# Fitting a helical minibinder to Immunity protein 51

How can a helix settle onto a surface where carboxylates lie among hydrophobic side chains? Covering nonpolar surface is generally favorable, but a charged group that loses its water needs a polar partner in return. Immunity protein 51 from Delftia poses this problem for an 88-residue minibinder. All structures and effects on binding described here are computed rather than measured, and they may be mistaken.

Target sequence: MKNMLLVSKTCDAGKIQSSPLPVGCFVVTGKGKDPGFNLAITRLLEIGCEFFATWGDYSGAEEIIDDLILDAGDMDSVTISLNESLEDAVEFFAHGAFPGLNCVRFVLLICQDAPESLMLKAISLFEKELNL

Starting binder sequence: LEELKAEARRRAARILDARLGRFPEDRERLLQRFETQLGWVESFALRRFKGDRERRERFLAYADDSLDSLERFADKVRERAEEAEAAA

Structure prediction before any mutation:
Amino acid sequence: MKNMLLVSKTCDAGKIQSSPLPVGCFVVTGKGKDPGFNLAITRLLEIGCEFFATWGDYSGAEEIIDDLILDAGDMDSVTISLNESLEDAVEFFAHGAFPGLNCVRFVLLICQDAPESLMLKAISLFEKELNL
Amino acid sequence: LEELKAEARRRAARILDARLGRFPEDRERLLQRFETQLGWVESFALRRFKGDRERRERFLAYADDSLDSLERFADKVRERAEEAEAAA
Repeated sequence: MKNMLLVSKTCDAGKIQSSPLPVGCFVVTGKGKDPGFNLAITRLLEIGCEFFATWGDYSGAEEIIDDLILDAGDMDSVTISLNESLEDAVEFFAHGAFPGLNCVRFVLLICQDAPESLMLKAISLFEKELNL
Repeated sequence: LEELKAEARRRAARILDARLGRFPEDRERLLQRFETQLGWVESFALRRFKGDRERRERFLAYADDSLDSLERFADKVRERAEEAEAAA
């Protein structure tokens, strides 16, 4: 068994299937609040996402996720904002979010106004860190 | 990093005692949530950096970010408890 990477834009997050594996979500934000963001995070909480990291220009993302965690009663789910380079942020999340586990489903969630070049870079970085 | 982790835990406990006010029911759950984040920070620092000084500096920077996040989350927990009490 090995780690898995699922790439989804916020508008497509409703299609994400349930998984028997632990789920972690790395969010790449654009400059503003994504109109589909709340629904996307709610779906990830619904399928049991335990760890969220946010990276990017929209500073409100962590607060929104924390509100949704509390609304759902999932106080065990954890959110962190990562302010390092994308390279360091991906390395942090890929290796740190589930210490001691080697079979995790990582969701890379891309907000609609995040640049495509950033999405492609994040995909490449996760593939490297997860050996995919 | 054990000494730095112990200090971060003490700071987290002080934050929770201060921010939860008279609504301490979730204190231990939030401490465990913080412990999980601290494990992330430790794993990353040990993996990414080889020098003791750099590991220590990066650990502290990330731990400070985690403490700030804990403070904001604790405020949300208290505020929701206050709202629920006022509605009763």

The binder meets the target with its second and third helices. Its Trp40, Val41, Phe44 and Tyr62 gather around target Phe92. Farther along, binder Phe73 lies against target Leu70 and Met75, while binder Arg72, Lys76 and Arg80 face an acidic helix. Each variant is made from the running best and compared with it, beginning with this design.

## F44Y + V77A

Combining F44Y in helix 2 with V77A in helix 3 is predicted to weaken binding. Binder Phe44 touches target Asp88, Glu91 and Phe92, whereas tyrosine keeps only Phe92. Binder Val77 rests against target Leu70, which alanine hardly reaches. Either loss of packing could be responsible.

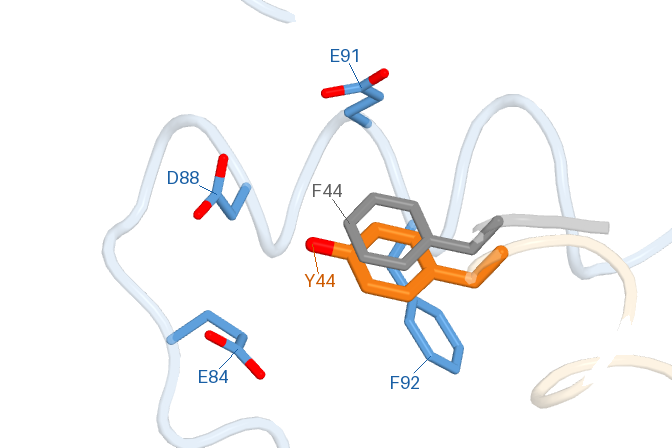
F44Y, with the old side chain in gray, the new one in orange, and target Glu84, Asp88, Glu91 and Phe92 in blue. The close-ups each come from a single predicted structure, whose polar contacts are dashed; only those that persist from model to model count as bonds in the text.

## R47E

The helix 2 mutation R47E is predicted to strengthen binding. Arginine lies against target His95 and hydrogen-bonds to it, while glutamate only grazes it. Nearby, however, binder Ser43 now meets target Pro99, and binder Arg48 gains contact with target His95 and a salt bridge to Glu129. These gains may outweigh losses at binder Arg33 and Trp40. R47E is carried forward.

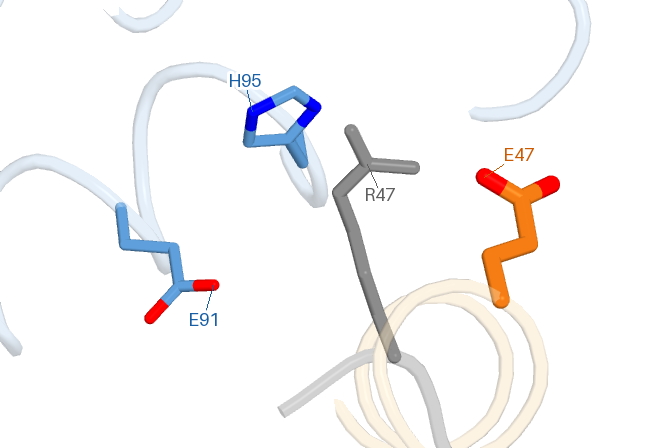
R47E beside target Glu91 and His95.

## F73L

With F73L in helix 3, the binder is predicted to bind more weakly. In the running best, the phenyl ring spans target Asp66, Ile69, Leu70 and Met75. Leucine retains only Asp66 and Leu70, and the binder shifts on the target. Although hydrophobic, leucine seems too small to cover the patch.

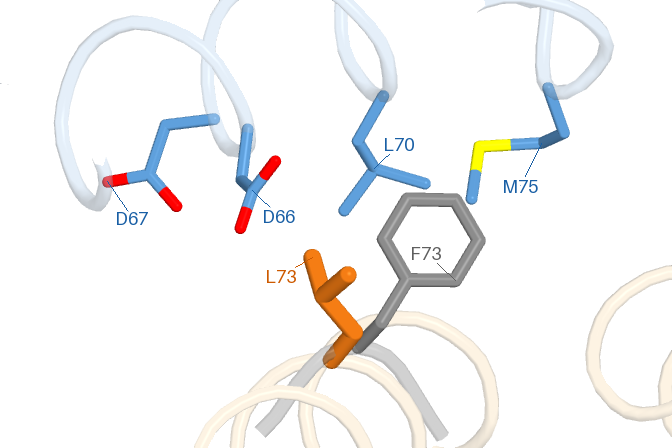
F73L near target Asp66, Asp67, Leu70 and Met75, with the old binder superimposed on the new pose.

## F44Q

F44Q scores far below the running best. The helix 2 ring had contacted target Glu91 and Phe92; glutamine touches Phe92 and Gly96 and hydrogen-bonds to the Phe92 backbone. Binder Arg48 also loses its salt bridge to target Glu129. An amide must shed water to make such a hydrogen bond, so the bond is probably poor compensation for aromatic packing.

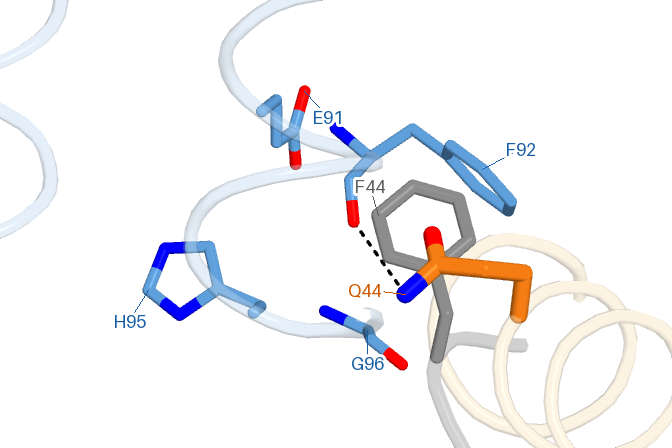
F44Q among target Glu91, Phe92, His95 and Gly96.

## R72E

The charge reversal R72E in helix 3 is computed to be strongly unfavorable. Arginine forms a salt bridge with target Glu62, but glutamate finds no lasting partner. The likely cost is a lost ion pair together with added negative charge facing an acidic helix.

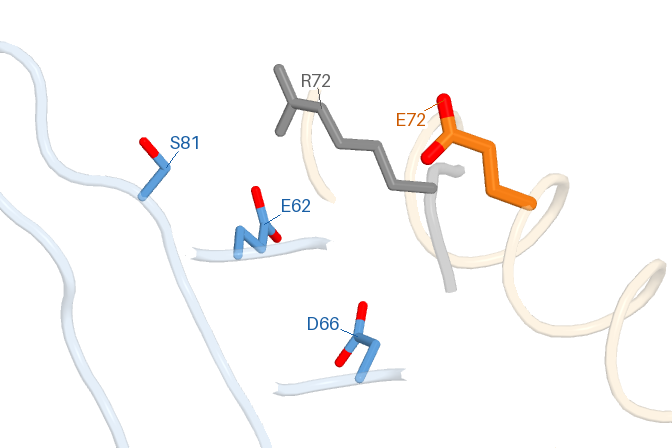
R72E with target Glu62, Asp66 and Ser81.

## D65Q

D65Q, in helix 3, is predicted to weaken binding. Binder Asp65 touches target Ile80, hydrogen-bonds to Asn83 and sits close to the like charge of Glu84. Glutamine keeps the Ile80 contact and hydrogen-bonds to Glu84 and the Asn83 backbone, so the local contacts do not explain the result. Losses elsewhere, including the salt bridge from binder Arg29 to target Asp76, may contribute.

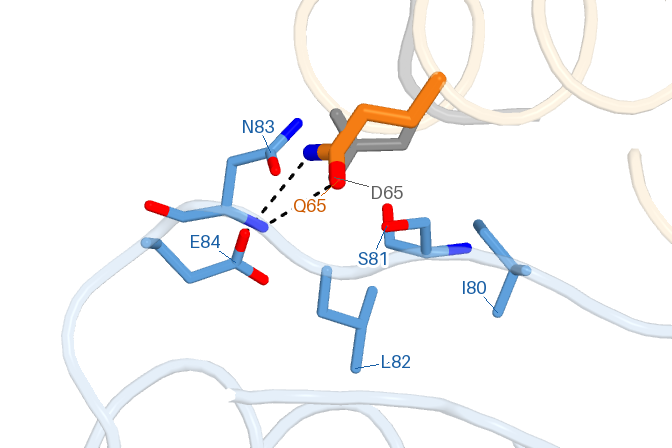
D65Q alongside target Ile80 through Glu84.

## S69N

The S69N variant scores below the running best. The helix 3 serine hydrogen-bonds to target Glu62 and the Ser81 backbone. Asparagine bonds to target Glu62, Asp66 and the Thr79 backbone instead. These contacts offer no clear reason for the decline, a reminder that a richer polar network need not be a more favorable one.

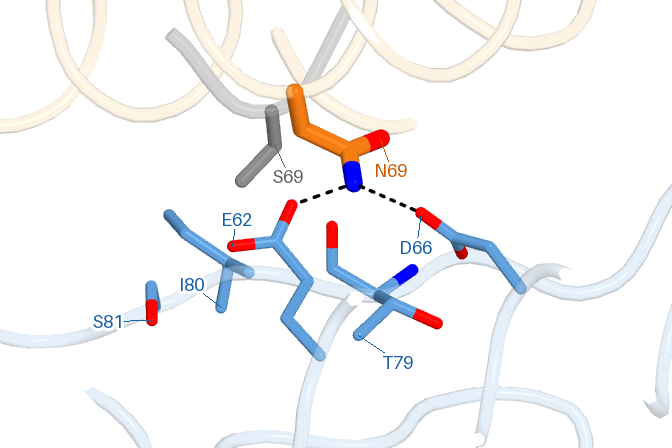
S69N near target Glu62, Asp66, Thr79, Ile80 and Ser81.

## R48Q

R48Q in helix 2 leaves predicted binding about the same. Arginine touches target His95 and forms salt bridges with Glu91 and Glu129; glutamine gives up the bridges but stays against His95 and hydrogen-bonds to it. The new bond may compensate, or the ion pairs may be worth little. The running best keeps Arg48.

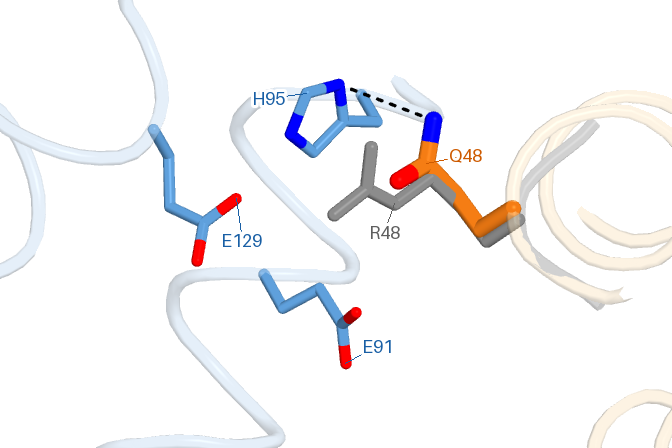
R48Q with target Glu91, His95 and Glu129.

## D65Y

The D65Y variant is predicted to bind more tightly. Where aspartate touched target Ile80 and bonded to Asn83, tyrosine extends from helix 3 across Ser81, Leu82 and Glu84, hydrogen-bonding to the side chains and backbone of Asn83 and Glu84. Glutamine also removed the negative charge without benefit, so the ring's broader fit is a likelier explanation than charge relief alone. D65Y joins R47E in the running best.

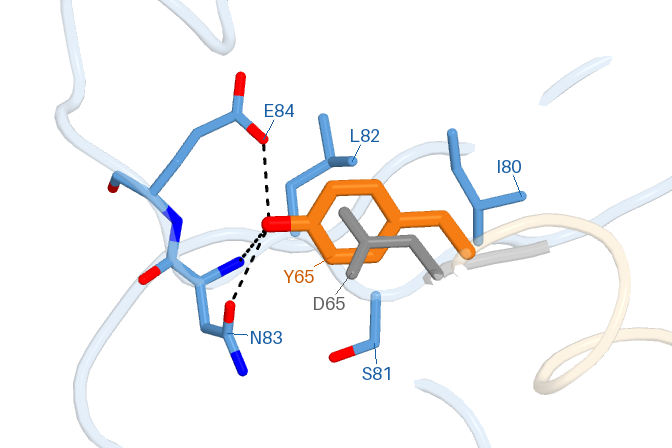
D65Y alongside target Ile80 through Glu84.

## V77W

Enlarging a helix 3 side chain with V77W is computed to be unfavorable. Valine already contacts target Leu70 and Met75, and tryptophan reaches no new partner. Its bulk may disturb the fit elsewhere, since binder Arg58 loses a salt bridge to target Asp88 and binder Tyr62 loses a hydrogen bond to target Glu84.

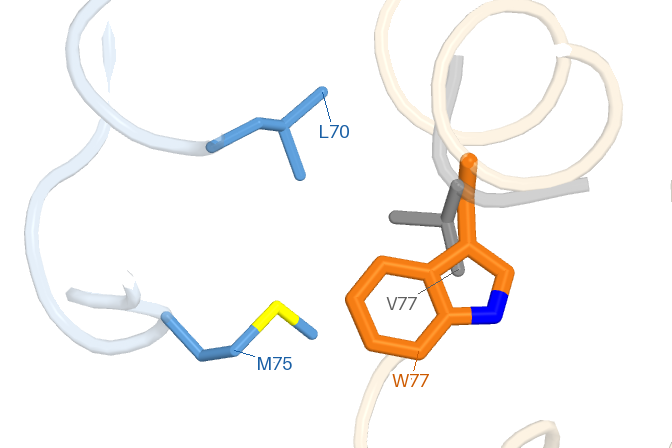
V77W beside target Leu70 and Met75.

## Y62F + Y65R

Together, the helix 3 mutations Y62F + Y65R are predicted to weaken binding greatly. Binder Phe62 preserves packing with target Leu82, Glu84 and Phe92, but without a hydroxyl it loses hydrogen bonds to Glu84 and the Asp88 backbone. Binder Arg65 touches target Ile80, bonds to Asn83 and forms a salt bridge with Glu84, yet gives up tyrosine's contact with Ser81 and Leu82. The new ion pair apparently cannot offset the losses, whose separate costs are unknown.

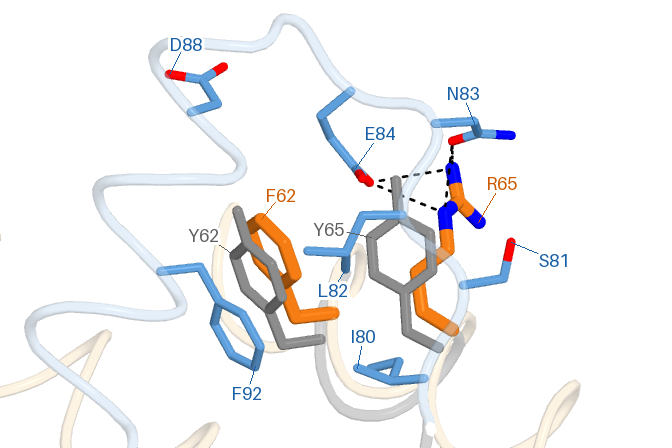
Y62F + Y65R with target Ile80 through Glu84, Asp88 and Phe92.

## F73V

F73V is predicted to make the binder bind much more weakly. Valine reaches only target Asp66 from helix 3, abandoning Ile69, Leu70 and Met75. Leucine at this position kept Leu70 and suffered a milder setback, which suggests that the penalty grows as coverage of the hydrophobic patch shrinks.

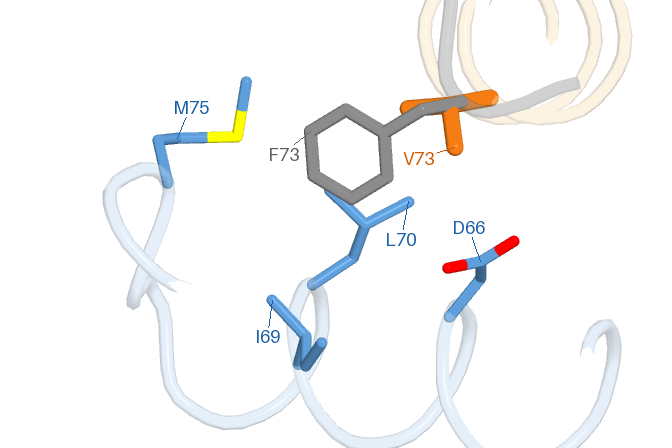
F73V facing target Asp66, Ile69, Leu70 and Met75.

## F73W + R80E

The helix 3 pair F73W + R80E scores far below the running best. Tryptophan keeps all of phenylalanine's partners and adds a hydrogen bond to target Asp66. Binder Glu80 still touches target Leu70 but loses arginine's salt bridges to Asp67 and Asp71. Charge reversal is a plausible cause, although the larger ring is never tested alone and may carry its own cost.

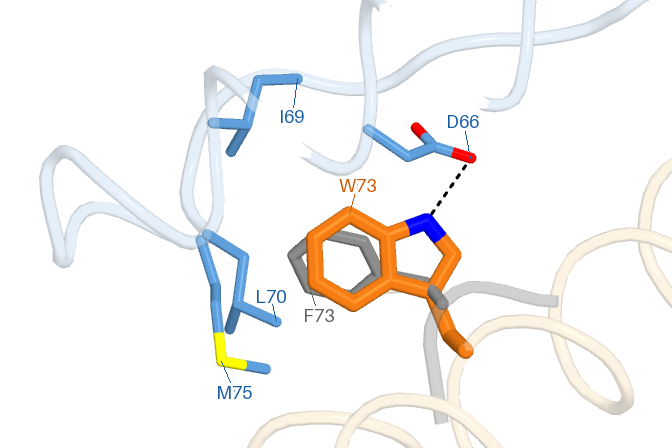
F73W facing target Asp66, Ile69, Leu70 and Met75.

## F49H

In the binder loop after helix 2, F49H is computed to be unfavorable. Phenylalanine only brushes target Glu91, and histidine makes no persistent contact. So small a difference does not explain the outcome; an effect on the binder's own loop conformation is one possibility.

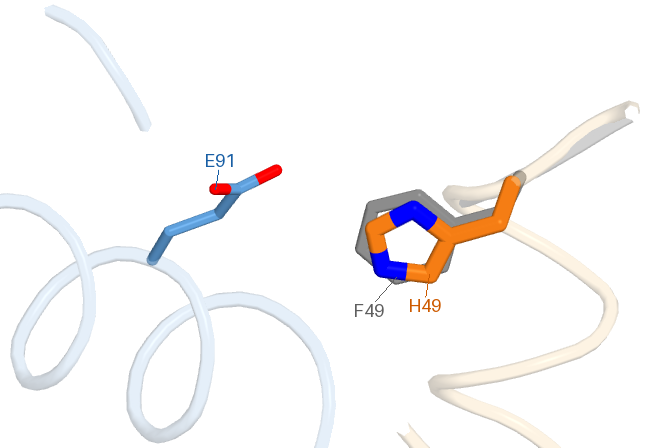
F49H near target Glu91.

## R29M

The R29M variant is predicted to bind more weakly. In the running best, this helix 2 arginine leans against target Met75, and methionine does the same. Packing therefore gives little explanation, though removing a polar, positive group near target Asp76 may matter.

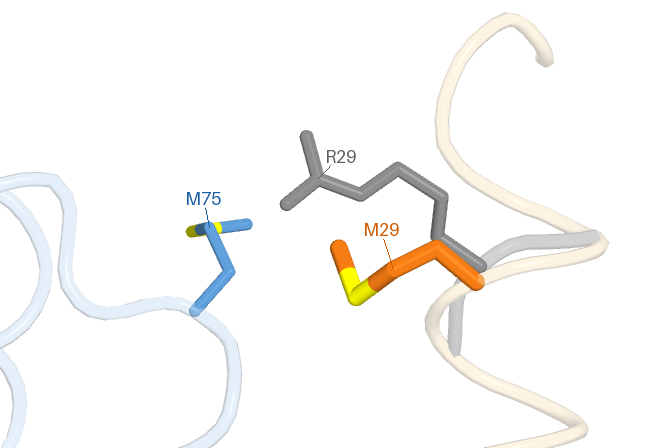
R29M beside target Met75.

## R33E + Y65L

R33E + Y65L scores below the running best. In helix 2, binder Arg33 touches target Val78 and hydrogen-bonds to the backbone of Met75 and Ser77. Glutamate loses these interactions and brings a like charge near target Asp76. In helix 3, binder Leu65 contacts target Ile80 and Leu82 but cannot reproduce tyrosine's hydrogen bonds. Either mutation could account for the decline.

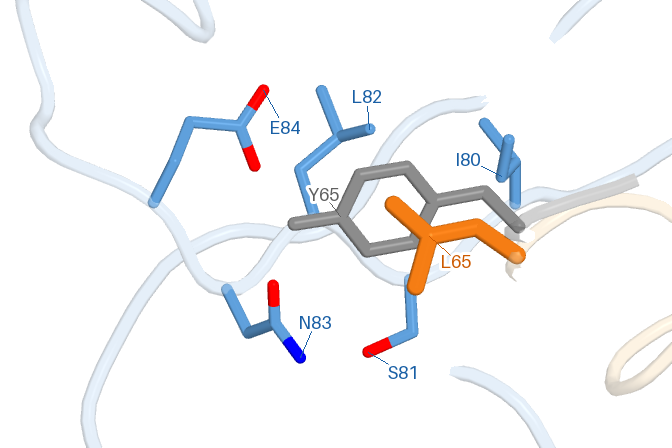
Y65L alongside target Ile80 through Glu84.

## K76D

K76D in helix 3 is predicted to weaken binding sharply. Lysine lies along target Glu63, Asp66 and Asp67, forming salt bridges with Glu63 and Asp67. The new aspartate touches target Leu70 and places its carboxylate close to Asp67. As with R72E, attraction to the acidic helix probably turns into repulsion.

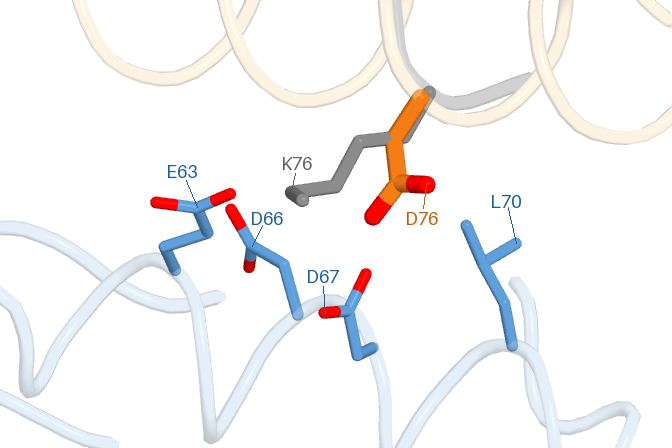
K76D with target Glu63, Asp66, Asp67 and Leu70.

## R29H + D52E

The combination R29H + D52E is predicted to strengthen binding. In helix 2, binder His29 keeps arginine's contact with target Met75 and adds a hydrogen bond to Asp76, while binder Asp26 regains contact with target Met75. Position 52, in helix 3, has no stable target contact as either aspartate or glutamate. Histidine offers the more visible explanation, but neither mutation is tested alone. Both enter the running best.

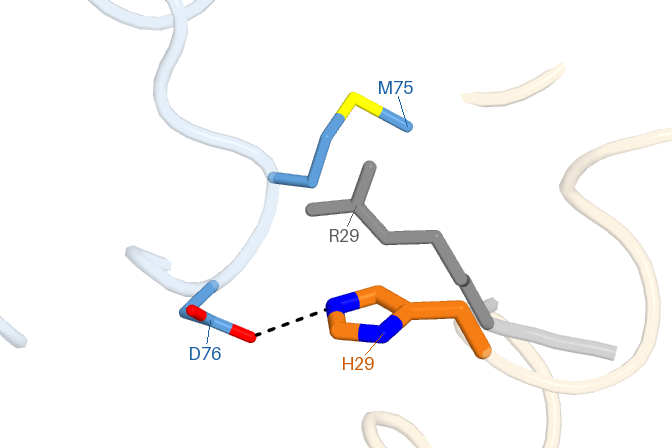
R29H beside target Met75 and Asp76.

## R29H + R47E + D52E + D65Y

The best design overall carries these four mutations. It scores far above the starting design, and its interface is predicted with confidence.

Final binder sequence: LEELKAEARRRAARILDARLGRFPEDREHLLQRFETQLGWVESFALERFKGERERRERFLAYADYSLDSLERFADKVRERAEEAEAAA

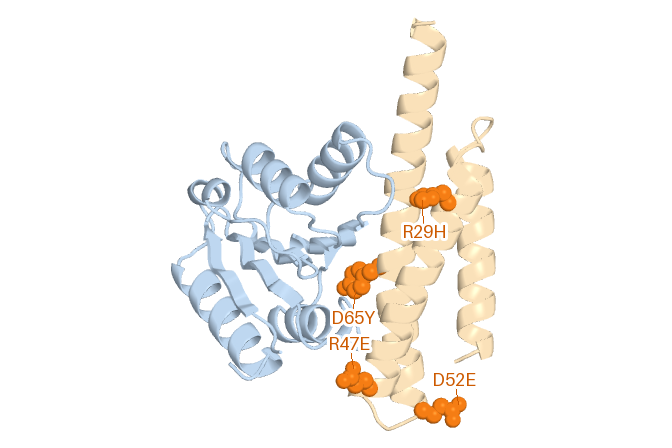
The whole final complex, with the target in pale blue, the binder in pale orange, and side chains that differ from the start as orange spheres.

## What this target wants from a binder

The predictions favor an interface carried by aromatic side chains. Binder Phe44 suits the surface around target Phe92, and binder Phe73 covers target Ile69, Leu70 and Met75. Binder Tyr65 combines packing with hydrogen bonds along target Ser81 through Glu84. Binder Trp40 and Tyr62 also make broad contacts, although no variant isolates their contributions.

Facing the target's acidic helix, the predictions favor positive side chains at binder positions 72 and 76, and probably at 80. Arginine at binder position 33 appears to suit the backbone near target Ser77. Positive charge is not preferred everywhere, however: binder position 47 does better with glutamate, 48 tolerates glutamine, and histidine at 29 is favorable when accompanied by Glu52.

The changes to avoid in the binder, according to the same predictions, are carboxylates at 72 and 76, smaller aliphatic side chains at 73, and glutamine in place of the ring at 44. Tryptophan at 77, methionine at 29, histidine at 49, glutamine at 65 and asparagine at 69 are also disfavored. An added hydrogen bond is by itself a poor guide at this site, and it seems most useful when the side chain also preserves or extends the packing around it.